Mutating an antibody Fv against a cyanobacterial HTH-domain transcription regulator

The target was a transcription regulator with an HTH domain from Cyanobacteriota, possibly one domain of the full protein.

Target sequence: MTLTIDKILYSNLLAKITPQVIETEEEYDRILAIVEGLTFSKTLTPEERVLLKLLVQLIETYESEHYPIDEPKFDLILPEFS

Starting antibody Fv, numbered sequentially along each chain: VH: QVQLQQPGTDLVKPGASVKLSCKASGYFVEFYIMHWVKQRPGQGLEWIGNIYPLNGETNQNEKFKNKATLTVDKSSSTAYMHLSSLTSEDSAVYYCAIVFSRSSYWGQGTTLTVSS VL: DIVMTQSQKFMSTSVGDRVSVTCKASQNIGRRLAWYQQKPGQSPKALIYSASSRASGVPDRFTGSGSGTDFTLTISDVQSEDLTEYFCEQNYTSPLTFGGGTKLEIK

Folding the sequences together gives this model.
Amino acid sequence: MTLTIDKILYSNLLAKITPQVIETEEEYDRILAIVEGLTFSKTLTPEERVLLKLLVQLIETYESEHYPIDEPKFDLILPEFS
Amino acid sequence: QVQLQQPGTDLVKPGASVKLSCKASGYFVEFYIMHWVKQRPGQGLEWIGNIYPLNGETNQNEKFKNKATLTVDKSSSTAYMHLSSLTSEDSAVYYCAIVFSRSSYWGQGTTLTVSS
Amino acid sequence: DIVMTQSQKFMSTSVGDRVSVTCKASQNIGRRLAWYQQKPGQSPKALIYSASSRASGVPDRFTGSGSGTDFTLTISDVQSEDLTEYFCEQNYTSPLTFGGGTKLEIK
């Protein structure tokens, strides 16, 4: 299902986060931290939900190339019940 | 790069309240969950809770639900922890931290002294 | 709450030695365990995440091992700057909890 999004609001999110294909561990850590925050939230805008889906795909692509076995979860400090 | 700035010390009297600050700098830190941690001498670290600056949502350790209130001012990129009804047991170093899954950034800590 | 136990509060060692710091969780936490180093007057610094993965910039002499309830931080070829305090921390469930700490001292 495709959400209707505001182009200007979504463009602002993209400019702030600058998502790209993840090629480094540092970028992986950055995007993963952002995903942890977005998934923590119970009040996402449509634009944030669409962005979250994009970021998750970028993370999963990197993980499949570098951690093909069960390594990463959202996790240094994020409690499971959140 | 993310940096967190905290005042080094604060001295307060029993029964008072204090508002500890943590100023974040770096790209768009509003998307990173921020944690608060207490450390008393001779005791380990205690997790107080966290806040998501984007929308102000919090989770708190039940132990601190009546002691600490977490807020954020997005315009100044500053998080605050309000501690109420201070006693000597609140004398501690308080850290703010932004935690990635695989690394973390910590403030230098504020040493709070509650003394008559 | 999950209790994290570091049974040795102090350990004596010498530069060049190999030392192991242990941490036990009160229940199975899988690999949801981090190790932190804290030097006097400084904030904690992450050393190990996910039980065995080194954080960025952490020297190879620091290794983590274990899963479930029993975890170990091993420091090979101890350096003088390593003679400080180490904490484990679980991030399996809320509230997040830390071990009581282990301070390495010169023998």
């Amino acid at each position: 299902m495709t959400l209707t999004i505001d182009k200007i609001l979504y463009s602002n999110l993209l400019a702030k986060i600058t998502p790209q294909v993840i090629e480094t561990e540092e970028e992986y850590d950055r995007i993963l931290a952002i995903v942890e925050g977005l998934t923590f939230s119970k009040t996402l805008t449509p634009e944030e939900r669409v962005l979250l889906k994009l970021l998750v795909q970028l993370i999963e692509t990197y993980e499949s190339e570098h951690y093909p076995i069960d390594e990463p979860k959202f996790d240094l400090i994020l409690p499971e019940f959140s | 790069q993310v940096q967190l700035q905290q005042p080094g010390t604060d001295l307060v009297k029993p029964g008072a309240s204090v508002k500890l600050s943590c100023k974040a700098s770096g790209y768009f830190v509003e998307f990173y969950i921020m944690h608060w941690v207490k450390q008393r001498p001779g005791q380990g670290l205690e997790w107080i809770g966290n806040i998501y600056p984007l929308n102000g949502e919090t989770n708190q350790n039940e132990k601190f639900k009546n002691k600490a209130t977490l807020t954020v001012d997005k315009s100044s990129s500053t998080a605050y922890m309000h501690l109420s009804s201070l006693t000597s047991e609140d004398s501690a170093v308080y850290y703010c931290a932004i935690v990635f899954s695989r690394s973390s950034y910590w403030g230098q800590g504020t040493t709070l002294t509650v003394s008559s | 709450d999950i209790v994290m136990t570091q049974s040795q509060k102090f350990m004596s060692t010498s530069v060049g030695d190999r030392v192991s710091v242990t941490c036990k969780a009160s229940q199975n936490i899988g690999r949801r365990l981090a190790w932190y180093q804290q030097k006097p007057g400084q904030s904690p610094k992450a050393l190990i995440y996910s039980a065995s993965s080194r954080a960025s910039g952490v020297p190879d002499r620091f290794t983590g091992s274990g899963s479930g309830t029993d975890f170990t931080l091993t420091i090979s070829d101890v350096q003088s700057e390593d003679l400080t305090e180490y904490f484990c921390e679980q991030n399996y469930t809320s509230p997040l909890t830390f071990g009581g700490g282990t301070k390495l001292e010169i023998k």

All structures and binding outcomes here are computed predictions, and none was measured.

1. Heavy Y52V+T58M was predicted to weaken affinity for the target greatly. In the parent sequence, heavy Y52 in CDR-H2 lay against target G37, L38 and S41 and hydrogen bonded to the L38 backbone, while heavy T58 had no consistent contact. The mutant could not be placed reliably on the target. Valine has neither the reach nor the hydroxyl of tyrosine, which suggested a cause, although the two mutations were not tested separately.

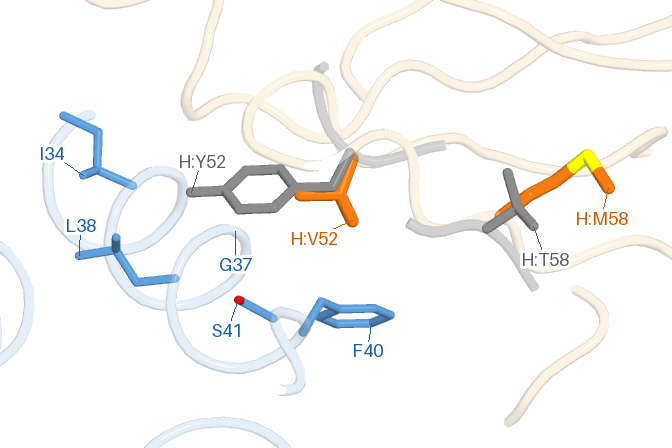
Heavy Y52V+T58M is shown near target G37, L38 and S41, with old side chains in gray, new ones in orange and target residues in blue. Each close-up shows one of several predicted models, with close polar atoms joined by dashes; some don't hold up in repeat predictions, and the text doesn't count them.

2. For the heavy Y32I+Y52R mutant, the predicted strength of binding shrank sharply. Heavy Y32 in CDR-H1 had rested on target A33 and I34, and heavy Y52 on G37 and L38 further along the same helix. No trustworthy bound structure emerged. Removing both rings may have left this nonpolar stretch poorly covered, with a charged arginine ill suited to filling the gap.

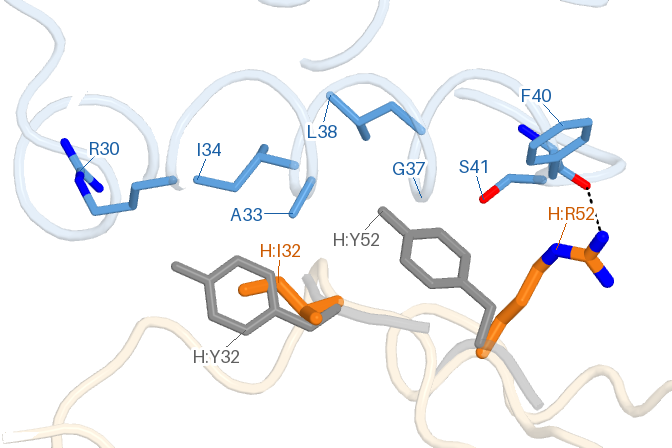
Heavy Y32I+Y52R is shown with target A33, I34, G37 and L38.

3. The prediction for heavy S103D + light S94R was reduced binding. Heavy S103 in CDR-H3 had grazed target D29, and the aspartate kept no regular contact. Light R94 just reached target F40, which the serine had not, and heavy L54 gained contact with target E48. Repulsion between the new aspartate and target D29 was one possible cause, but the arginine could also have contributed.

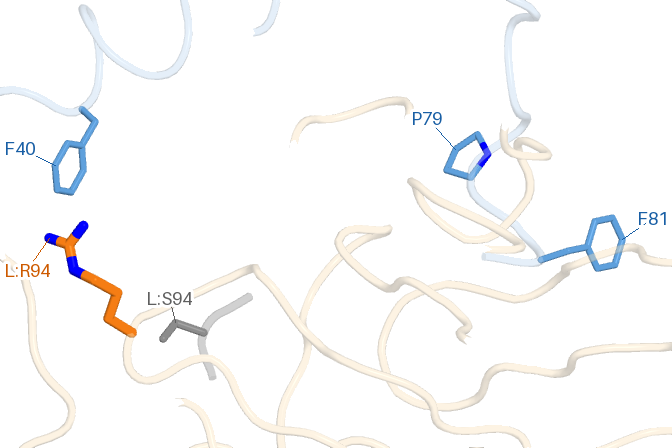
Light S94R is shown with target F40, P79 and F81.

4. With heavy N59P + light S50G, binding was expected to be much poorer. Heavy N59 had made no lasting contact and light S50 had only brushed target D75, so the old contacts did not explain why the mutant lacked a dependable binding position. Proline restricts a backbone and glycine frees it, so either might have disturbed its loop.

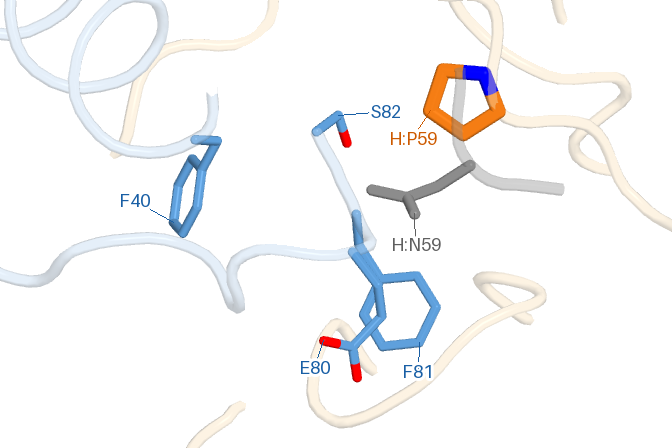
Heavy N59P is shown with target F40, E80 and F81.

5. The heavy F31Y + light A34V mutant was predicted to associate far less readily than the parent sequence. Heavy F31 had nestled among target L13, K16, I17 and I34, whereas light A34 had no regular target partner. The mutant's placement was uncertain. An added hydroxyl may have been costly in that largely hydrophobic patch, or the larger valine may have strained the antibody's own packing.

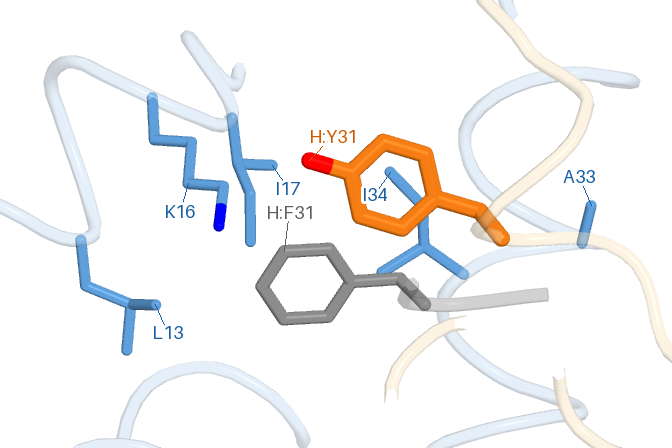
Heavy F31Y is shown with target L13, K16, I17 and I34.

6. The binder was altered by heavy F28L + light S53R, and its modelled grip stayed about as it was. Leucine kept the phenylalanine's contact with target K16 and added I17. Light R53 newly skimmed target E71 and P72, but light R32 lost its packing and salt bridge with target D75. Gains and losses may have cancelled, and the starting design remained the parent sequence.

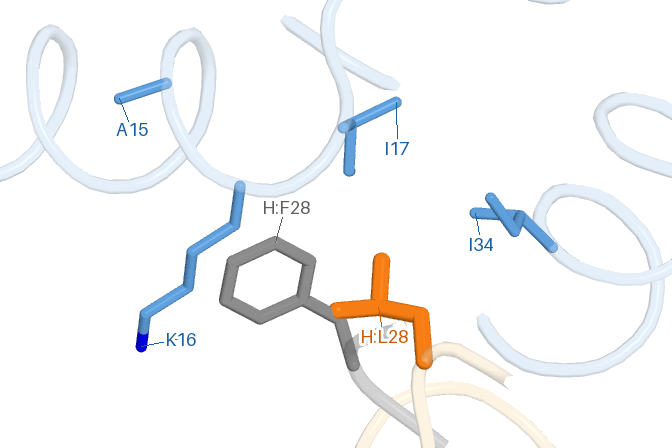
Heavy F28L is shown with target K16, I17 and I34.

7. Heavy F100N + light R32M was predicted to improve affinity. Heavy F100 had touched target D29 and A33, and asparagine kept only A33. Light M32 gave up the salt bridge to target D75 for faint contact with D75 and P79. Elsewhere, heavy F28 gained target I17, R30 and I34, while heavy R102 lost a hydrogen bond to target Y67. The pair may have let CDR-H1 settle closer, though neither mutation could be credited alone. This mutant became the parent sequence.

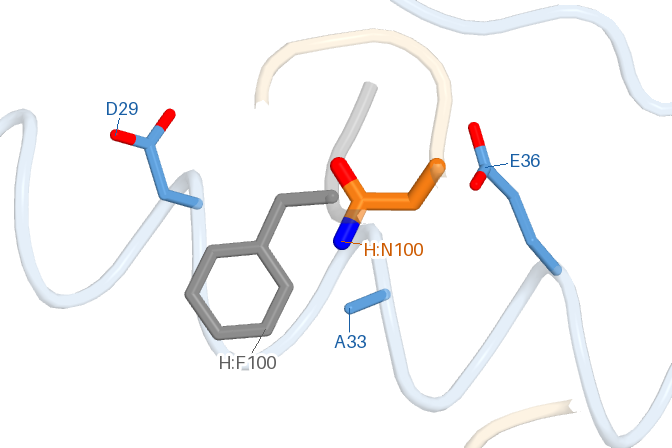
Heavy F100N is shown with target D29, A33 and E36.

8. For the heavy Y32L+S101T mutant, the computed strength of binding grew. Leucine covered target A33 and I34 as tyrosine had. Threonine preserved the serine's backbone and side-chain hydrogen bonds to target E36 but dropped its bond to the target K73 backbone, and heavy F28 lost target K16 and I17. These contacts did not account for the gain, though leucine may have fitted the nonpolar surface better or threonine may have steadied CDR-H3. Both mutations were carried forward.

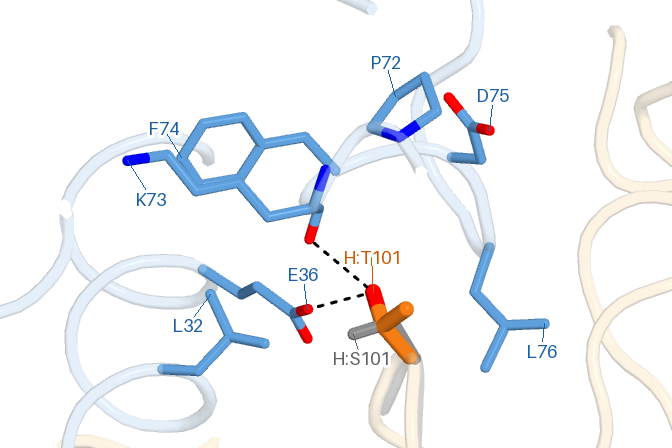
Heavy S101T is shown with target L32, E36 and K73.

9. The prediction for heavy F28N + light T93L was essentially unchanged binding. Heavy F28 had leaned on target R30 and I34. Asparagine retained I34 and hydrogen bonded to target R30 and the K16 backbone, while light L93 picked up a marginal contact with target E80. Polar bonds apparently could stand in for aromatic packing here, but the parent sequence was retained.

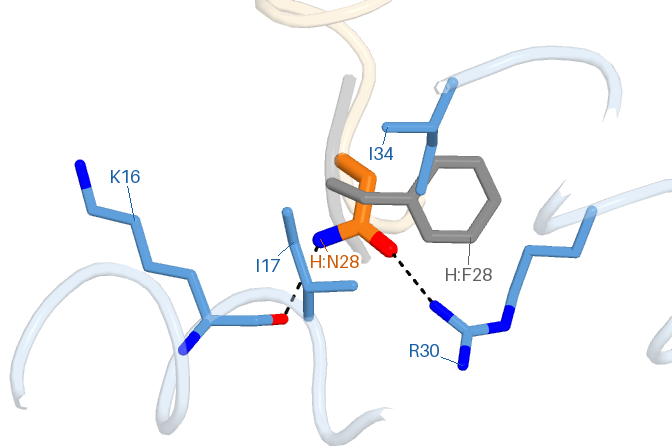
Heavy F28N is shown with target K16, R30 and I34.

10. With heavy F31L+Y52H, binding was expected to be far poorer. Heavy F31 had occupied the patch around target L13, I17 and I34, and heavy Y52 had bonded to the target L38 backbone. The mutant had no convincing bound arrangement. Leucine is still hydrophobic and histidine still aromatic, but both are smaller than the residues they replaced, so size and shape probably mattered at one or both sites.

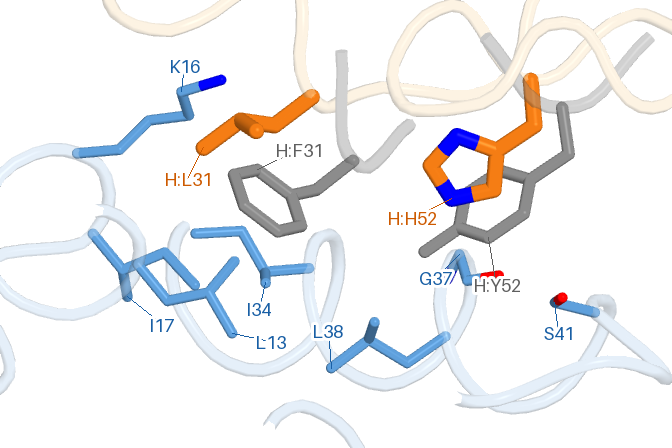
Heavy F31L+Y52H is shown with target L13, I17, I34 and L38.

11. The heavy Y52R+V99G mutant was predicted to associate much less readily than the parent sequence, and its position on the target was unresolved. Heavy V99 had no regular target contact, although glycine might have loosened CDR-H3. Every mutant that replaced heavy Y52 had now fared very badly, which pointed to the tyrosine's fit over target G37, L38 and S41 without isolating it.

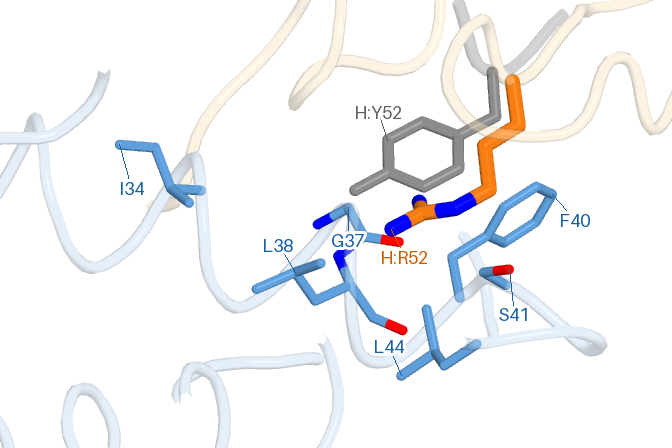
Heavy Y52R is shown near target G37, L38 and S41, with the mutant laid onto the earlier design's pose.

12. The binder was altered by heavy E57K + light N91D, and its predicted grip loosened greatly. Heavy E57 had held a target loop through hydrogen bonds to S41, T43 and the backbone of K42 and T43. Lysine made only glancing contact with target F40, S41 and K42, and light position 91 stayed unengaged. Heavy Y27 gained target K16 and heavy Y52 bonded to the target G37 backbone, without compensating. Lysine cannot accept hydrogen bonds as glutamate does, and target K42 may also have repelled it.

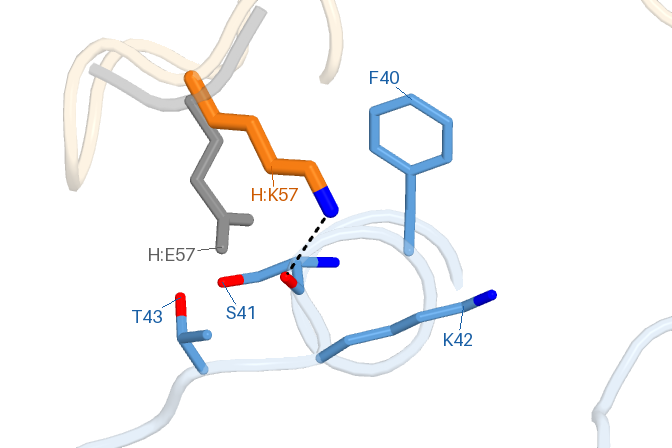
Heavy E57K is shown with target F40, S41, K42 and T43.

13. Heavy E57A + light S50Y was predicted to weaken affinity. Alanine lost the glutamate's hold on target S41, K42 and T43, while light Y50 found a new contact with target P72. Heavy Y52 gained a bond to the target G37 backbone but no longer lay against L38. Since no positive charge was introduced this time, the result suggested that the glutamate's hydrogen bonds had value of their own.

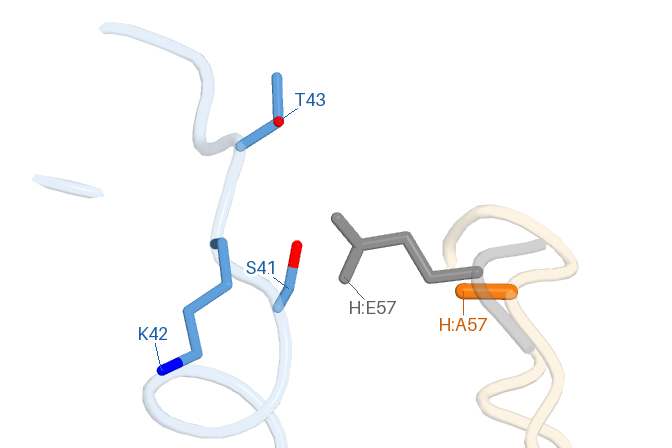
Heavy E57A is shown with target S41, K42 and T43.

14. For the heavy H35I + light N91Y mutant, the modelled strength of binding held about level. Neither original residue had engaged the target consistently. Light Y91 hydrogen bonded to target D75 and lay against L76 and I77, and heavy I35 grazed target L78. Heavy N59 and light L96 also reached target F81 and P79, respectively. These additions along the target's C-terminal stretch brought no net benefit, and the mutations were not kept.

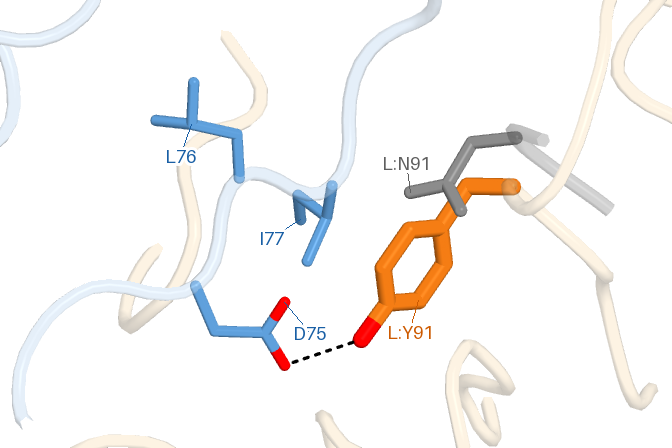
Light N91Y is shown with target D75, L76 and I77.

15. With heavy N50I+N100H, binding was expected to be comparable. Isoleucine kept the asparagine's contact with target F40 and added L78 and F81, while histidine stayed on target A33. Heavy N59 and light L96 again met target F81 and P79. Heavy T101 gained target L32 but lost its hydrogen bonds to target E36, so extra packing may have offset lost polar bonds. The parent sequence stayed unchanged.

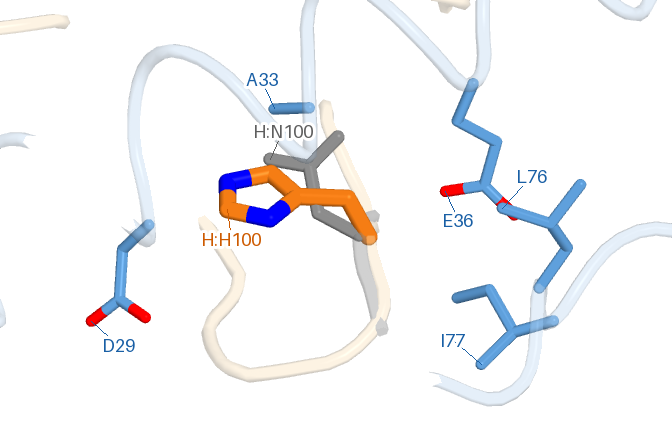
Heavy N100H is shown with target D29, A33 and E36.

16. The heavy F28N + light P95T mutant was predicted to associate more readily than the parent sequence. As in mutant 9, asparagine kept target I34 and replaced ring packing on target R30 with hydrogen bonds to R30 and the K16 backbone. Light position 95 had no stable contact before or after, but the binder shifted, with light S94 gaining target F40 and heavy E30 losing its packing against target K16. Because heavy F28N had brought no gain with a different partner, removing the CDR-L3 proline may have helped, alone or together with it. Both mutations were carried forward.

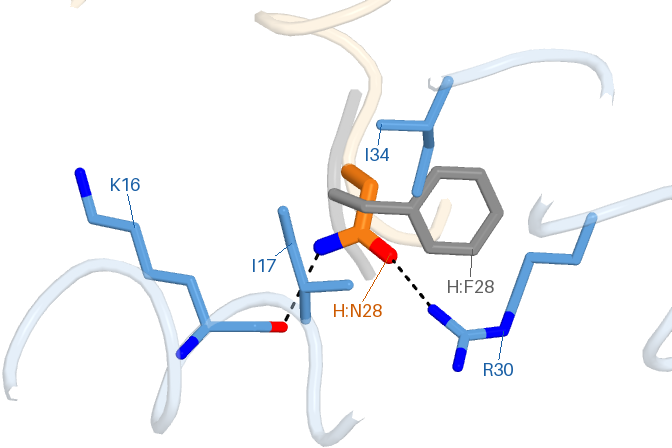
Heavy F28N is shown with target K16, I17, R30 and I34.

17. The binder was altered by heavy R102P + light Y92E, and its computed grip loosened severely. Heavy R102 had formed salt bridges with target E25 and D29 and lain along Y28 and L32, whereas proline touched only D29. Light E92 lost the tyrosine's slight contact with target F40, the binder moved, and heavy L54 left target E48. Losing a positive charge at this acidic patch was a likely cause, perhaps compounded by proline reshaping the loop.

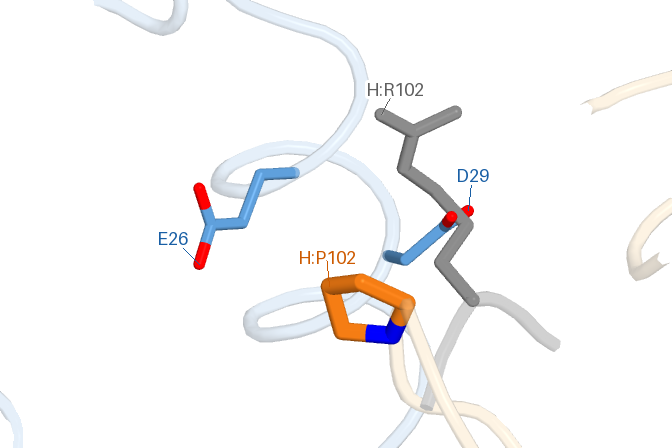
Heavy R102P is shown near target E26 and D29, with the old binder laid onto the new pose.

18. Heavy I33L + light Y92R was predicted to leave affinity about as it was. Heavy I33 had rested on target G37 and F40, and leucine held neither contact. Light R92 exchanged the tyrosine's brush with target F40 for a salt bridge to target D75. The new charge pair may have balanced the lost packing, and neither mutation was kept.

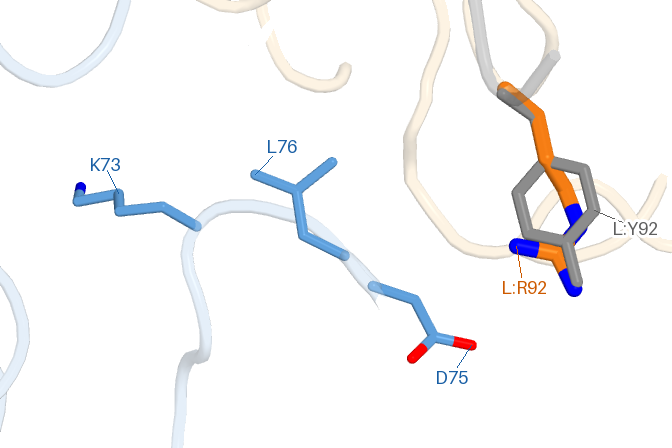
Light Y92R is shown with target K73, D75 and L76.

The best design overall was mutant 16, which carried heavy F28N+Y32L+F100N+S101T and light R32M+P95T. It was predicted to bind far better than the starting design, and its interface was modelled with confidence.

Final sequence: VH: QVQLQQPGTDLVKPGASVKLSCKASGYNVEFLIMHWVKQRPGQGLEWIGNIYPLNGETNQNEKFKNKATLTVDKSSSTAYMHLSSLTSEDSAVYYCAIVNTRSSYWGQGTTLTVSS VL: DIVMTQSQKFMSTSVGDRVSVTCKASQNIGRMLAWYQQKPGQSPKALIYSASSRASGVPDRFTGSGSGTDFTLTISDVQSEDLTEYFCEQNYTSTLTFGGGTKLEIK

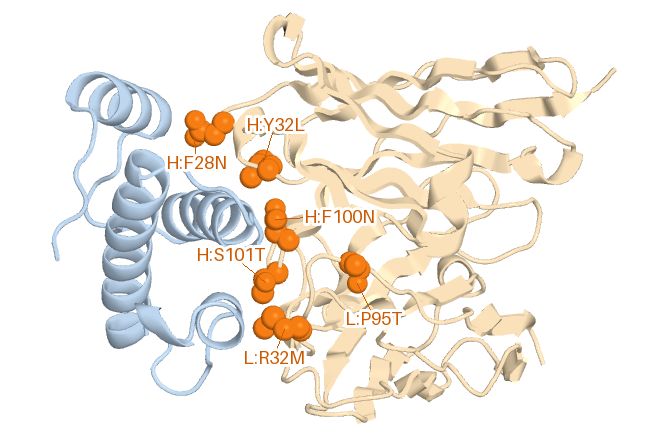
The whole final complex is shown with the target in pale blue, the binder in pale orange and the side chains that differ from the start as orange spheres.

The predictions favored an interface carried mainly by the heavy chain, although paired mutations made each position's role an inference. They favored phenylalanine at heavy 31 for the patch of target L13, K16, I17 and I34, and tyrosine at heavy 52 to cover G37 and bond to the L38 backbone. The target's S41 to T43 loop suited hydrogen-bonding partners, glutamate at heavy 57 beside the untested heavy N55. Acidic target E25 and D29 suited arginine at heavy 102, and heavy E30, also untested, paired with target K16.

Around that core, the predictions favored a hydrophobic leucine at heavy 32 over target A33 and I34, and threonine at heavy 101 to hydrogen bond with target E36. They accepted asparagine or histidine at heavy 100, and either hydrophobic packing or asparagine's hydrogen bonds at heavy 28. Light M32 and T95 accompanied gains despite little or no direct contact.

The changes to avoid, by the same predictions, were replacing heavy F31 or Y52 even with similar residues, removing or reversing the charge of heavy E57, and losing heavy R102. Every mutant that introduced proline or glycine into a binding loop also fared far worse, and adding contacts along the target's C-terminal stretch was not enough to improve predicted binding.